# Interface mutations in a minibinder against FlbD

The target is the flagellar protein FlbD from Micrococcales.

Target sequence: MIVVTRLNGSGFAVNPDLVERIQETPDTTLIMVDGAKYIVRESMVEVIDRIAAYRARIVTMAYGTDSGNATGPQPTLAAVAPLHAAPAPRSIDGGR

Starting minibinder: SSSSDISIKALIKLLAAFPLTFASIKTLIYAGKKQGISPEDVGKEMADVFKEIGKAKEMAKKMKEKAEKYGDKEVMEVYKYFMKNLS

Folding the sequences together gives this model.
């Protein structure tokens, strides 16, 4: 998850793995894989930088590259359910 | 010092655990640039990783769809060199 800021200043979490595309026209819009769109205050470069940092943190925690080696993977697939804790809320569902 | 502690290969391996999106390719290109790695070399590294894990054909199809759908110059270049190093 990364935290981004709506135009009204409220923060919200986005799963970067569900972001299909990022565009600036002129505001930064996150286009989700399901077609939902979120306009955010961050620039496209800032969002990309946050996604890259998020993924670097996951690699560090999962593989221990801080020790100088990527070791055997330890991401428990059982954690998939907790990652589901921040699904697309009703706000993008429109009626579901 | 010589670059970030996180190699581009490690980032690519993490990417393989999730569905490929256009934004994820752009993020990888950006991470590579911060480490002095060109989009061409990102594409080569992606080919190496996805061949190693046995998902090369699957990723080739998805990368083609993203590269052609959005027409992004850098994503096209990653795709080109991915395919070049895949076979």
């Amino acid at each position: 998850m990364i935290v981004v800021t709506r135009l009204n200043g409220s923060g919200f979490a986005v799963n970067p793995d569900l972001v299909e595309r990022i565009q600036e026209t002129p505001d930064t819009t996150l286009i989700m894989v399901d077609g939902a769109k979120y306009i955010v205050r961050e620039s496209m470069v800032e969002v990309i930088d946050r996604i890259a940092a998020y993924r670097a943190r996951i690699v560090t925690m999962a593989y221990g590259t801080d020790s100088g080696n990527a070791t055997g993977p330890q991401p428990t697939l059982a954690a998939v359910a907790p990652l589901h804790a921040a699904p697309a809320p009703r706000s993008i569902d429109g009626g579901r | 010092s010589s670059s970030s502690d996180i190699s581009i290969k490690a980032l690519i391996k993490l990417l393989a655990a999730f569905p490929l999106t256009f934004a994820s390719i752009k993020t990888l290109i950006y991470a590579g640039k911060k480490q002095g790695i060109s989009p061409e070399d990102v594409g080569k590294e992606m080919a190496d990783v996805f061949k190693e894990i046995g998902k090369a054909k699957e990723m080739a199809k998805k990368m083609k769809e993203k590269a052609e759908k959005y027409g992004d110059k850098e994503v096209m270049e990653v795709y080109k060199y991915f395919m070049k190093n895949l076979s």

Every structure and outcome described here is computed, and none rests on a binding measurement.

## 1. D5N + F22N + Y30F

The starting design, which is the first reference, has no reliable bound pose, so its D5, F22 and Y30 have no assignable partners. Predicted affinity for the D5N + F22N + Y30F variant goes down. It cannot be placed reliably either, leaving the decline unexplained.

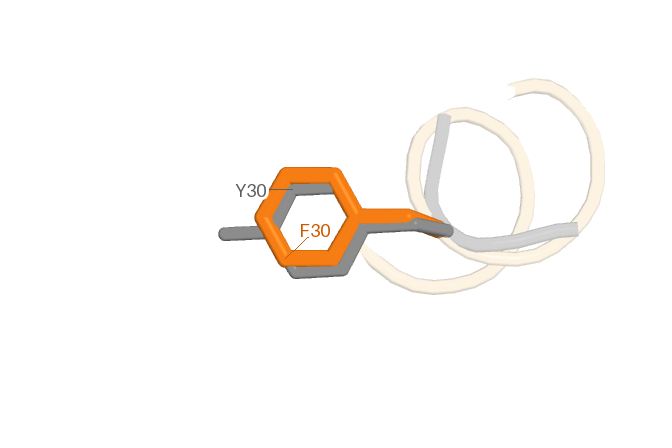
Y30F, with no target residue near enough to draw; close-ups show old side chains in gray, new ones in orange and target residues in blue. Only one of the repeated predictions is pictured each time, with dashes for its possible hydrogen bonds; the text counts only contacts that most of the models share.

## 2. S2N + K13R

These mutations alter the binder's N-terminal loop and helix 1, where no contacts are yet defined. With S2N + K13R, the binder may well bind the target more avidly, and the variant becomes the reference. A pose emerges, but neither new residue touches the target consistently, so direct contacts do not explain the gain.

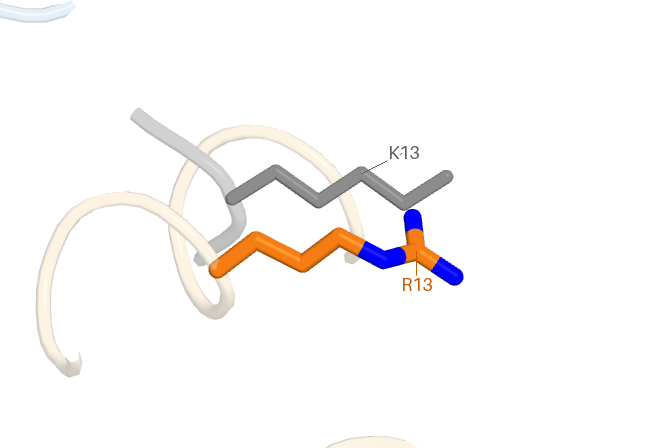
K13R, with no target residue close enough to show.

## 3. A23T + Y70D

In helix 2, binder A23 rests against target V19 and I22 and shares a backbone hydrogen bond with target E20. In helix 4, binder Y70 hydrogen-bonds to target E20 and lies against target R21. Predicted binding with A23T + Y70D falls sharply, and no dependable pose remains. Branched threonine may crowd the backbone pairing, while aspartate may repel target E20.

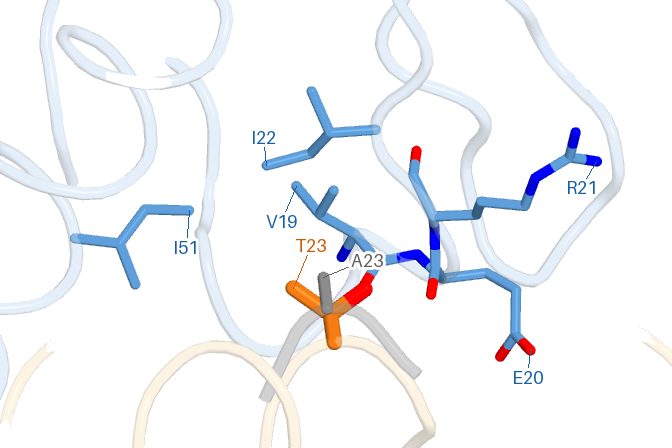
A23T superimposed beside target V19, E20, R21, I22 and I51.

## 4. S7E + F22L

Binder S7, in the N-terminal loop, has no lasting partner; F22, in helix 2, pairs its backbone with target E20 and leans on target R21. In predicted binding, the S7E + F22L variant outperforms the reference and replaces it. Binder E7 remains free and L22 keeps the same contacts. The aromatic ring thus appears dispensable, although the source of the improvement is unclear.

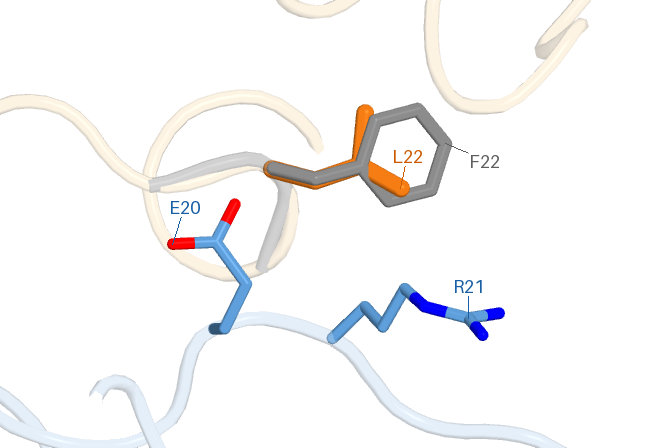
F22L beside target E20 and R21.

## 5. L22N + K66H + Y70E

Binder L22 and Y70 both engage target E20 and R21, and binder K66, in helix 4, forms a salt bridge with that glutamate. L22N + K66H + Y70E likely disfavors complex formation strongly. The variant has no settled pose, plausibly because it gives up both a complementary charge and nonpolar surface at one patch.

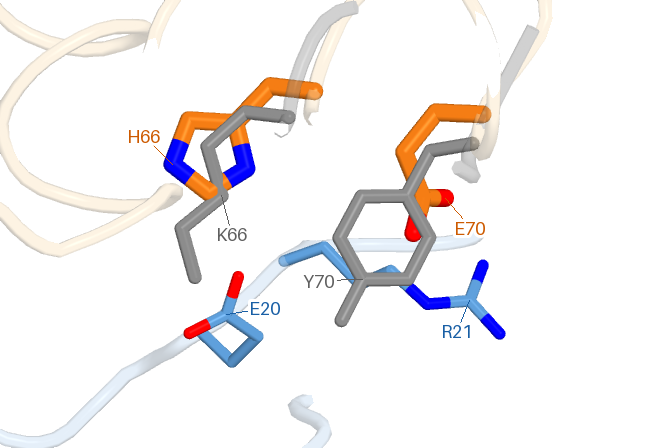
Y70E and K66H superimposed near target E20 and R21.

## 6. I6M + K34A

The binder's loop residue I6 sits against target A56 and V59, while its helix 2 residue K34 forms a salt bridge with target D49. With I6M + K34A, the modelled complex seems much more loosely bound, and its geometry becomes uncertain. Flexible methionine may fit the target helix less well, and alanine cannot pair with a charge; either could be responsible.

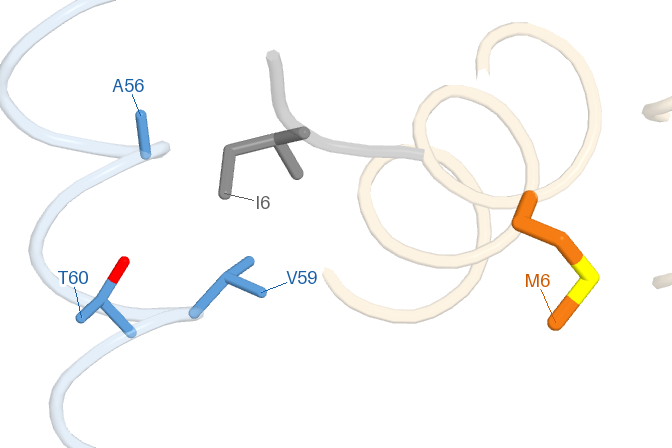
I6M superimposed near target A56, V59 and T60.

## 7. A10L + T27I

Binder A10, in helix 1, touches target V59 and Y63, and binder T27, in helix 2, touches target I51 and A52. Predicted affinity for the A10L + T27I variant drops steeply, with no reliable pose. Both mutations add bulk, suggesting that at least one site has little room for more nonpolar surface.

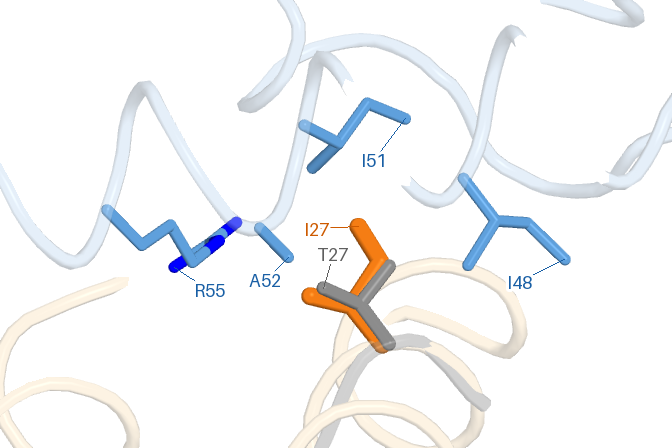
T27I superimposed among target I48, I51, A52 and R55.

## 8. N2L + S3L

At the binder's N-terminus, N2 has no stable partner and S3 only grazes target A52 and A56. With N2L + S3L, the binder is predicted to bind far more avidly, and this variant becomes the reference. Binder L2 now lies against target A56 and R57, and binder L3 against target A52. The leucines probably shield nonpolar helix surface from water, outweighing the loss of the salt bridge between binder K34 and target D49.

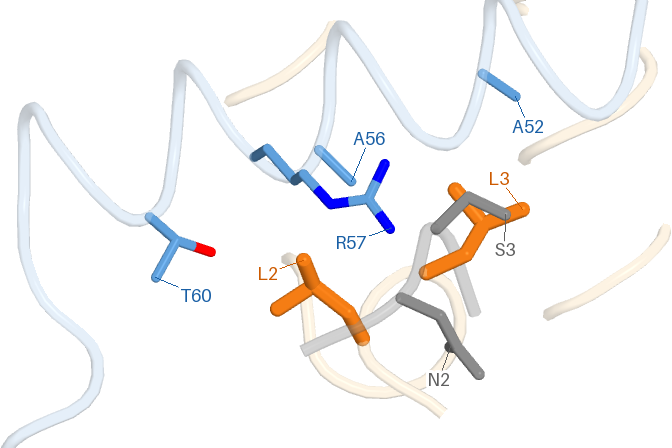
N2L and S3L alongside target A52, A56, R57 and T60.

## 9. L14I + P19Y + T21K

Binder L14, in helix 1, contacts target R55, I58, V59 and L77. In the following loop, binder P19 touches target P82, while binder T21 meets target V19 and E20, hydrogen-bonding to the valine's backbone. With L14I + P19Y + T21K, computed binding goes down markedly and the pose is no longer dependable. Losing the threonine hydroxyl is one possible cause, but the altered shapes at the other two positions could matter as much.

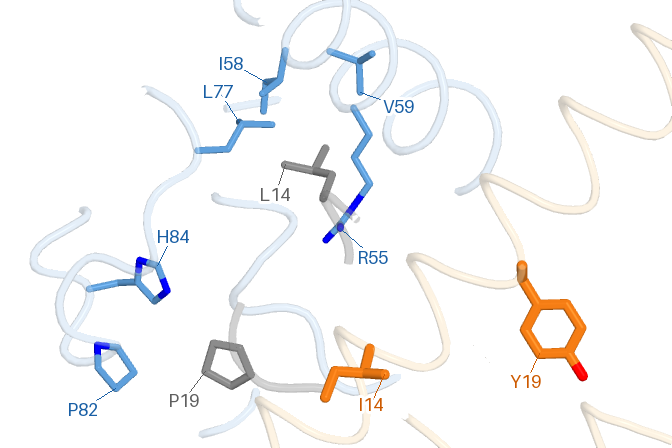
L14I and P19Y superimposed near target R55, I58, V59, L77, P82 and H84.

## 10. F18K + Y70E

The binder's loop residue F18 rests on target D17, and its Y70 on target E20 and R21. The F18K + Y70E variant underperforms the reference in predicted binding. Binder K18 adds a salt bridge to target D17, but binder E70 only brushes target R21. The lost tyrosine packing may cost more than the new charge pair returns.

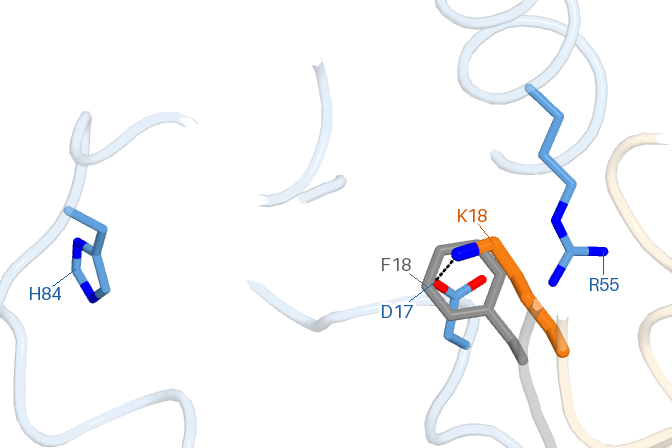
F18K with target D17, R55 and H84.

## 11. F18I + L22F + A23E

Binder F18 touches target D17, while binder L22 and A23 pair with the backbone of target E20 and contact target R21 and V19, respectively. F18I + L22F + A23E is predicted to disfavor complex formation heavily, leaving no trustworthy pose. Phenylalanine at position 22 is compatible with an earlier pose, so suspicion falls on the other mutations, particularly A23E, which brings bulk and like charge close to target E20.

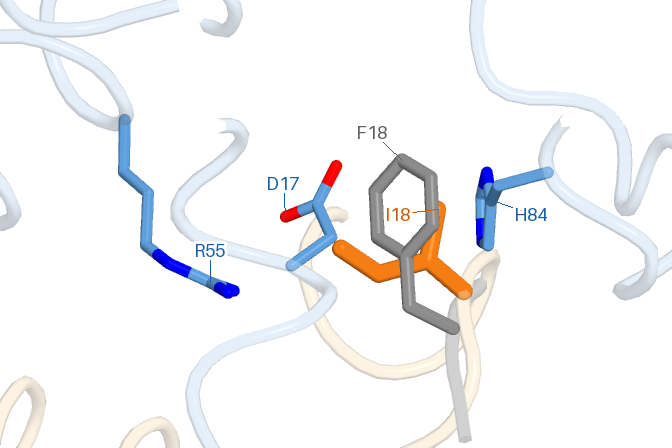
F18I superimposed near target D17, R55 and H84.

## 12. L14H + Y70E

Binder L14 lies among target R55, I58, V59 and L77, and binder Y70 covers target E20 and R21. With L14H + Y70E, the modelled complex seems far more loosely bound. Binder H14 gains a hydrogen bond to target R55 but loses target L77. Binder E70 scarcely reaches target R21, which now has the like charge of binder K69 nearby. Y70E recurs from round 10 and is suspect, though histidine may contribute.

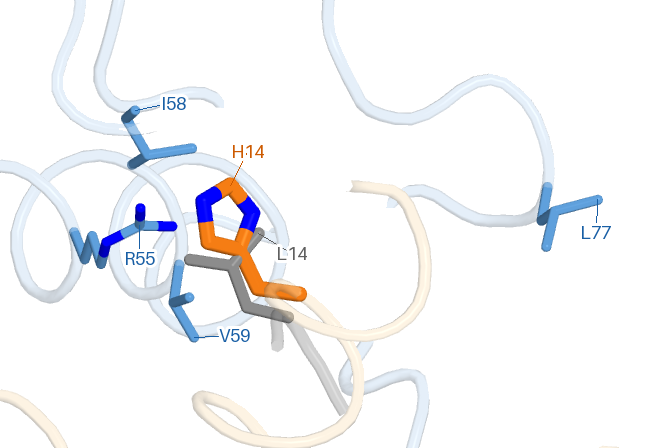
L14H with target R55, I58, V59 and L77.

## 13. L14H + F18K + K26D

Binder L14 occupies the patch around target R55, binder F18 touches target D17, and binder K26, in helix 2, just reaches target I48. Predicted affinity for the L14H + F18K + K26D variant goes up, making it the reference.

The pose shifts. Binder H14 hydrogen-bonds to target R55 and retains target I58 and V59; binder K18 forms a salt bridge with target D17 despite the nearby positive target R55; and binder D26 settles against target I48. Binder K62 replaces K66 as the partner of target E20. Since H14 and K18 each appear in a losing variant with Y70E, that mutation may have masked useful polar contacts. K26D or the combination itself could also explain the gain.

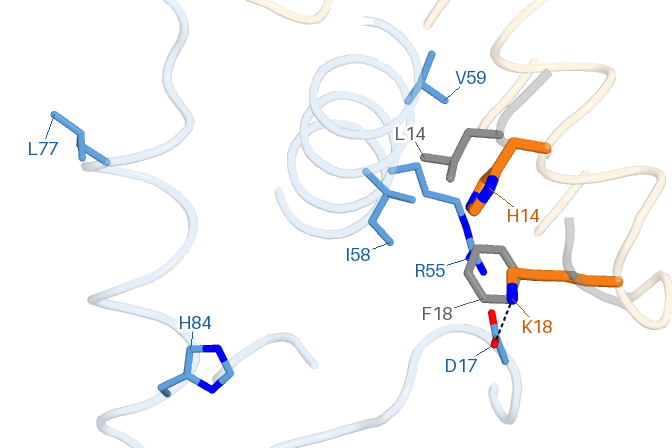
L14H and F18K with target D17, R55, I58, V59, L77 and H84.

## 14. L3R + L11E

Binder L3 covers target A52 and A56, and binder L11, in helix 1, lies along target R55. With L3R + L11E, the binder is expected to bind much less avidly. Binder R3 finds no lasting partner. Binder E11 hydrogen-bonds to the backbone of target A56, but binder H14 loses its bond to target R55. Charged side chains seem poor substitutes for leucine along this largely nonpolar surface.

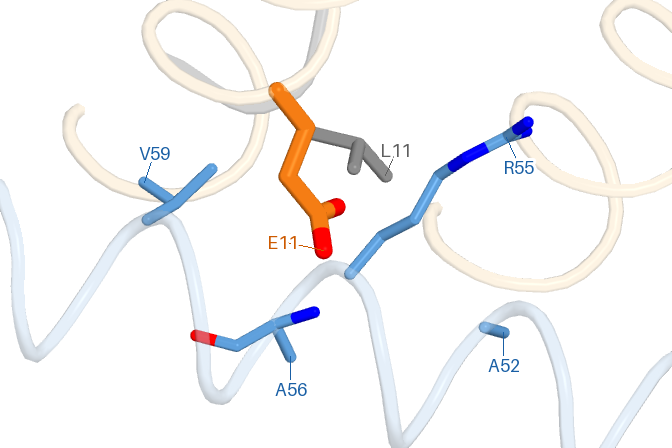
L11E beside target A52, R55, A56 and V59.

## 15. L2N + Y70E

Binder L2 touches target R57, while binder Y70 both lies against and hydrogen-bonds to target R21. Predicted binding with L2N + Y70E goes down. Binder N2 disengages, and binder E70 forms a salt bridge with target R21, again with binder K69 close by. The new charge pair apparently cannot make up for the packing lost across both sites.

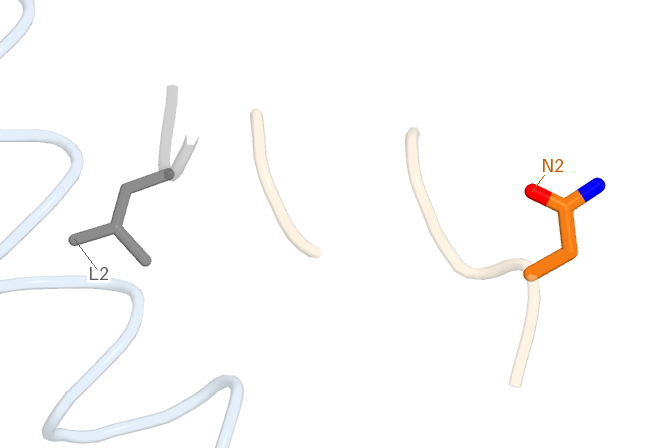
L2N, with no target residue within drawing range.

## 16. L2F + D26E

Binder L2 rests on target R57 and binder D26 on target I48. In computed binding, the L2F + D26E variant falls far short of the reference. Binder F2 makes no persistent contact, binder E26 only skims target M44 and I48, and binder H14 loses its hydrogen bond to target R55 and its contact with target I58. Both mutations preserve chemical character, so size or shape is the probable difficulty.

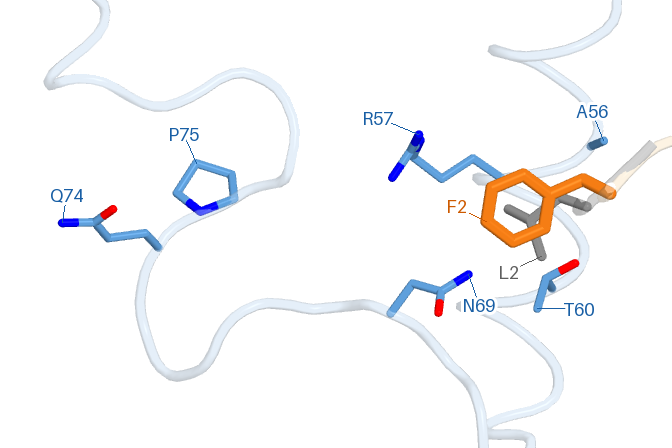
L2F with target A56, R57, T60, N69, Q74 and P75.

## 17. S24D + T27V + E45I

Binder T27 touches target A52, whereas binder S24 in helix 2 and E45 in helix 3 have no regular partners. S24D + T27V + E45I likely disfavors complex formation by a wide margin. Binder V27 adds contact with target I51, and binder K34 regains target D49, but binder L2, L3 and I6 lose target R57, A52 and A56, respectively. Loosening of the N-terminal loop may explain the decline, though no single mutation can be blamed.

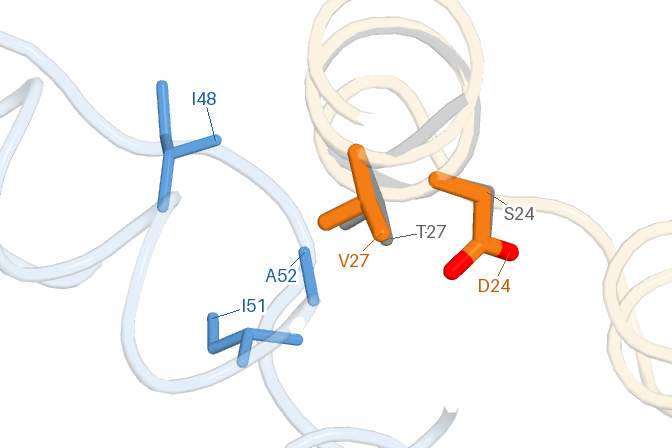
T27V and S24D with target I48, I51 and A52.

## The resulting design and the target's preferences

The best design is the round 13 variant, predicted to bind far better than the start and with a confidently modelled interface. It accumulates rounds 2, 4, 8 and 13, amounting to S2L + S3L + S7E + K13R + L14H + F18K + F22L + K26D.

Final sequence: SLLSDIEIKALIRHLAAKPLTLASIDTLIYAGKKQGISPEDVGKEMADVFKEIGKAKEMAKKMKEKAEKYGDKEVMEVYKYFMKNLS

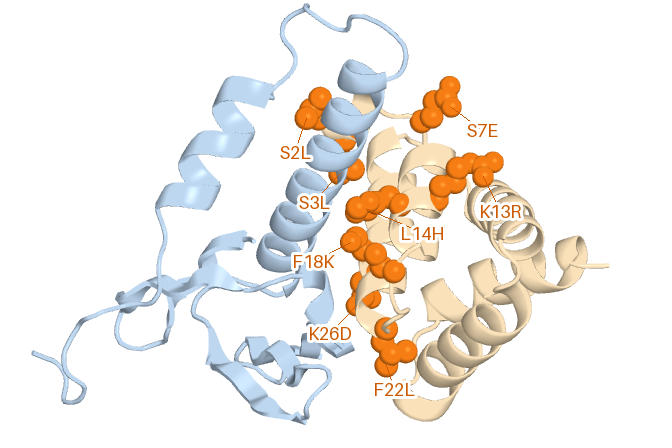
The final complex, with the target in pale blue, the binder in pale orange and side chains that differ from the start as orange spheres.

Because no mutation is tested alone, preferences at single positions remain inferences. Along the target helix from A52 to Y63, the predictions favor nonpolar binder side chains: leucines at 2, 3 and 11, isoleucine at 6 and a small alanine at 10. Binder H14 and K18, accompanied by D26, supply polar partners for target R55 and D17. Binder D26, T27 and Y30 cover target I48, D49 and A52.

At target V19 to I22, the predictions favor backbone hydrogen bonding supported by binder T21, L22 and a small A23. From helix 4, they favor a lysine near target E20 and tyrosine at 70 against target R21; every variant that replaces this tyrosine is predicted to bind less well.

The predictions argue against added bulk at binder positions 10, 23 and 27, against asparagine or phenylalanine at 2, and against trading packed side chains at 3, 11 or 70 for charges, even when a new hydrogen bond or salt bridge results.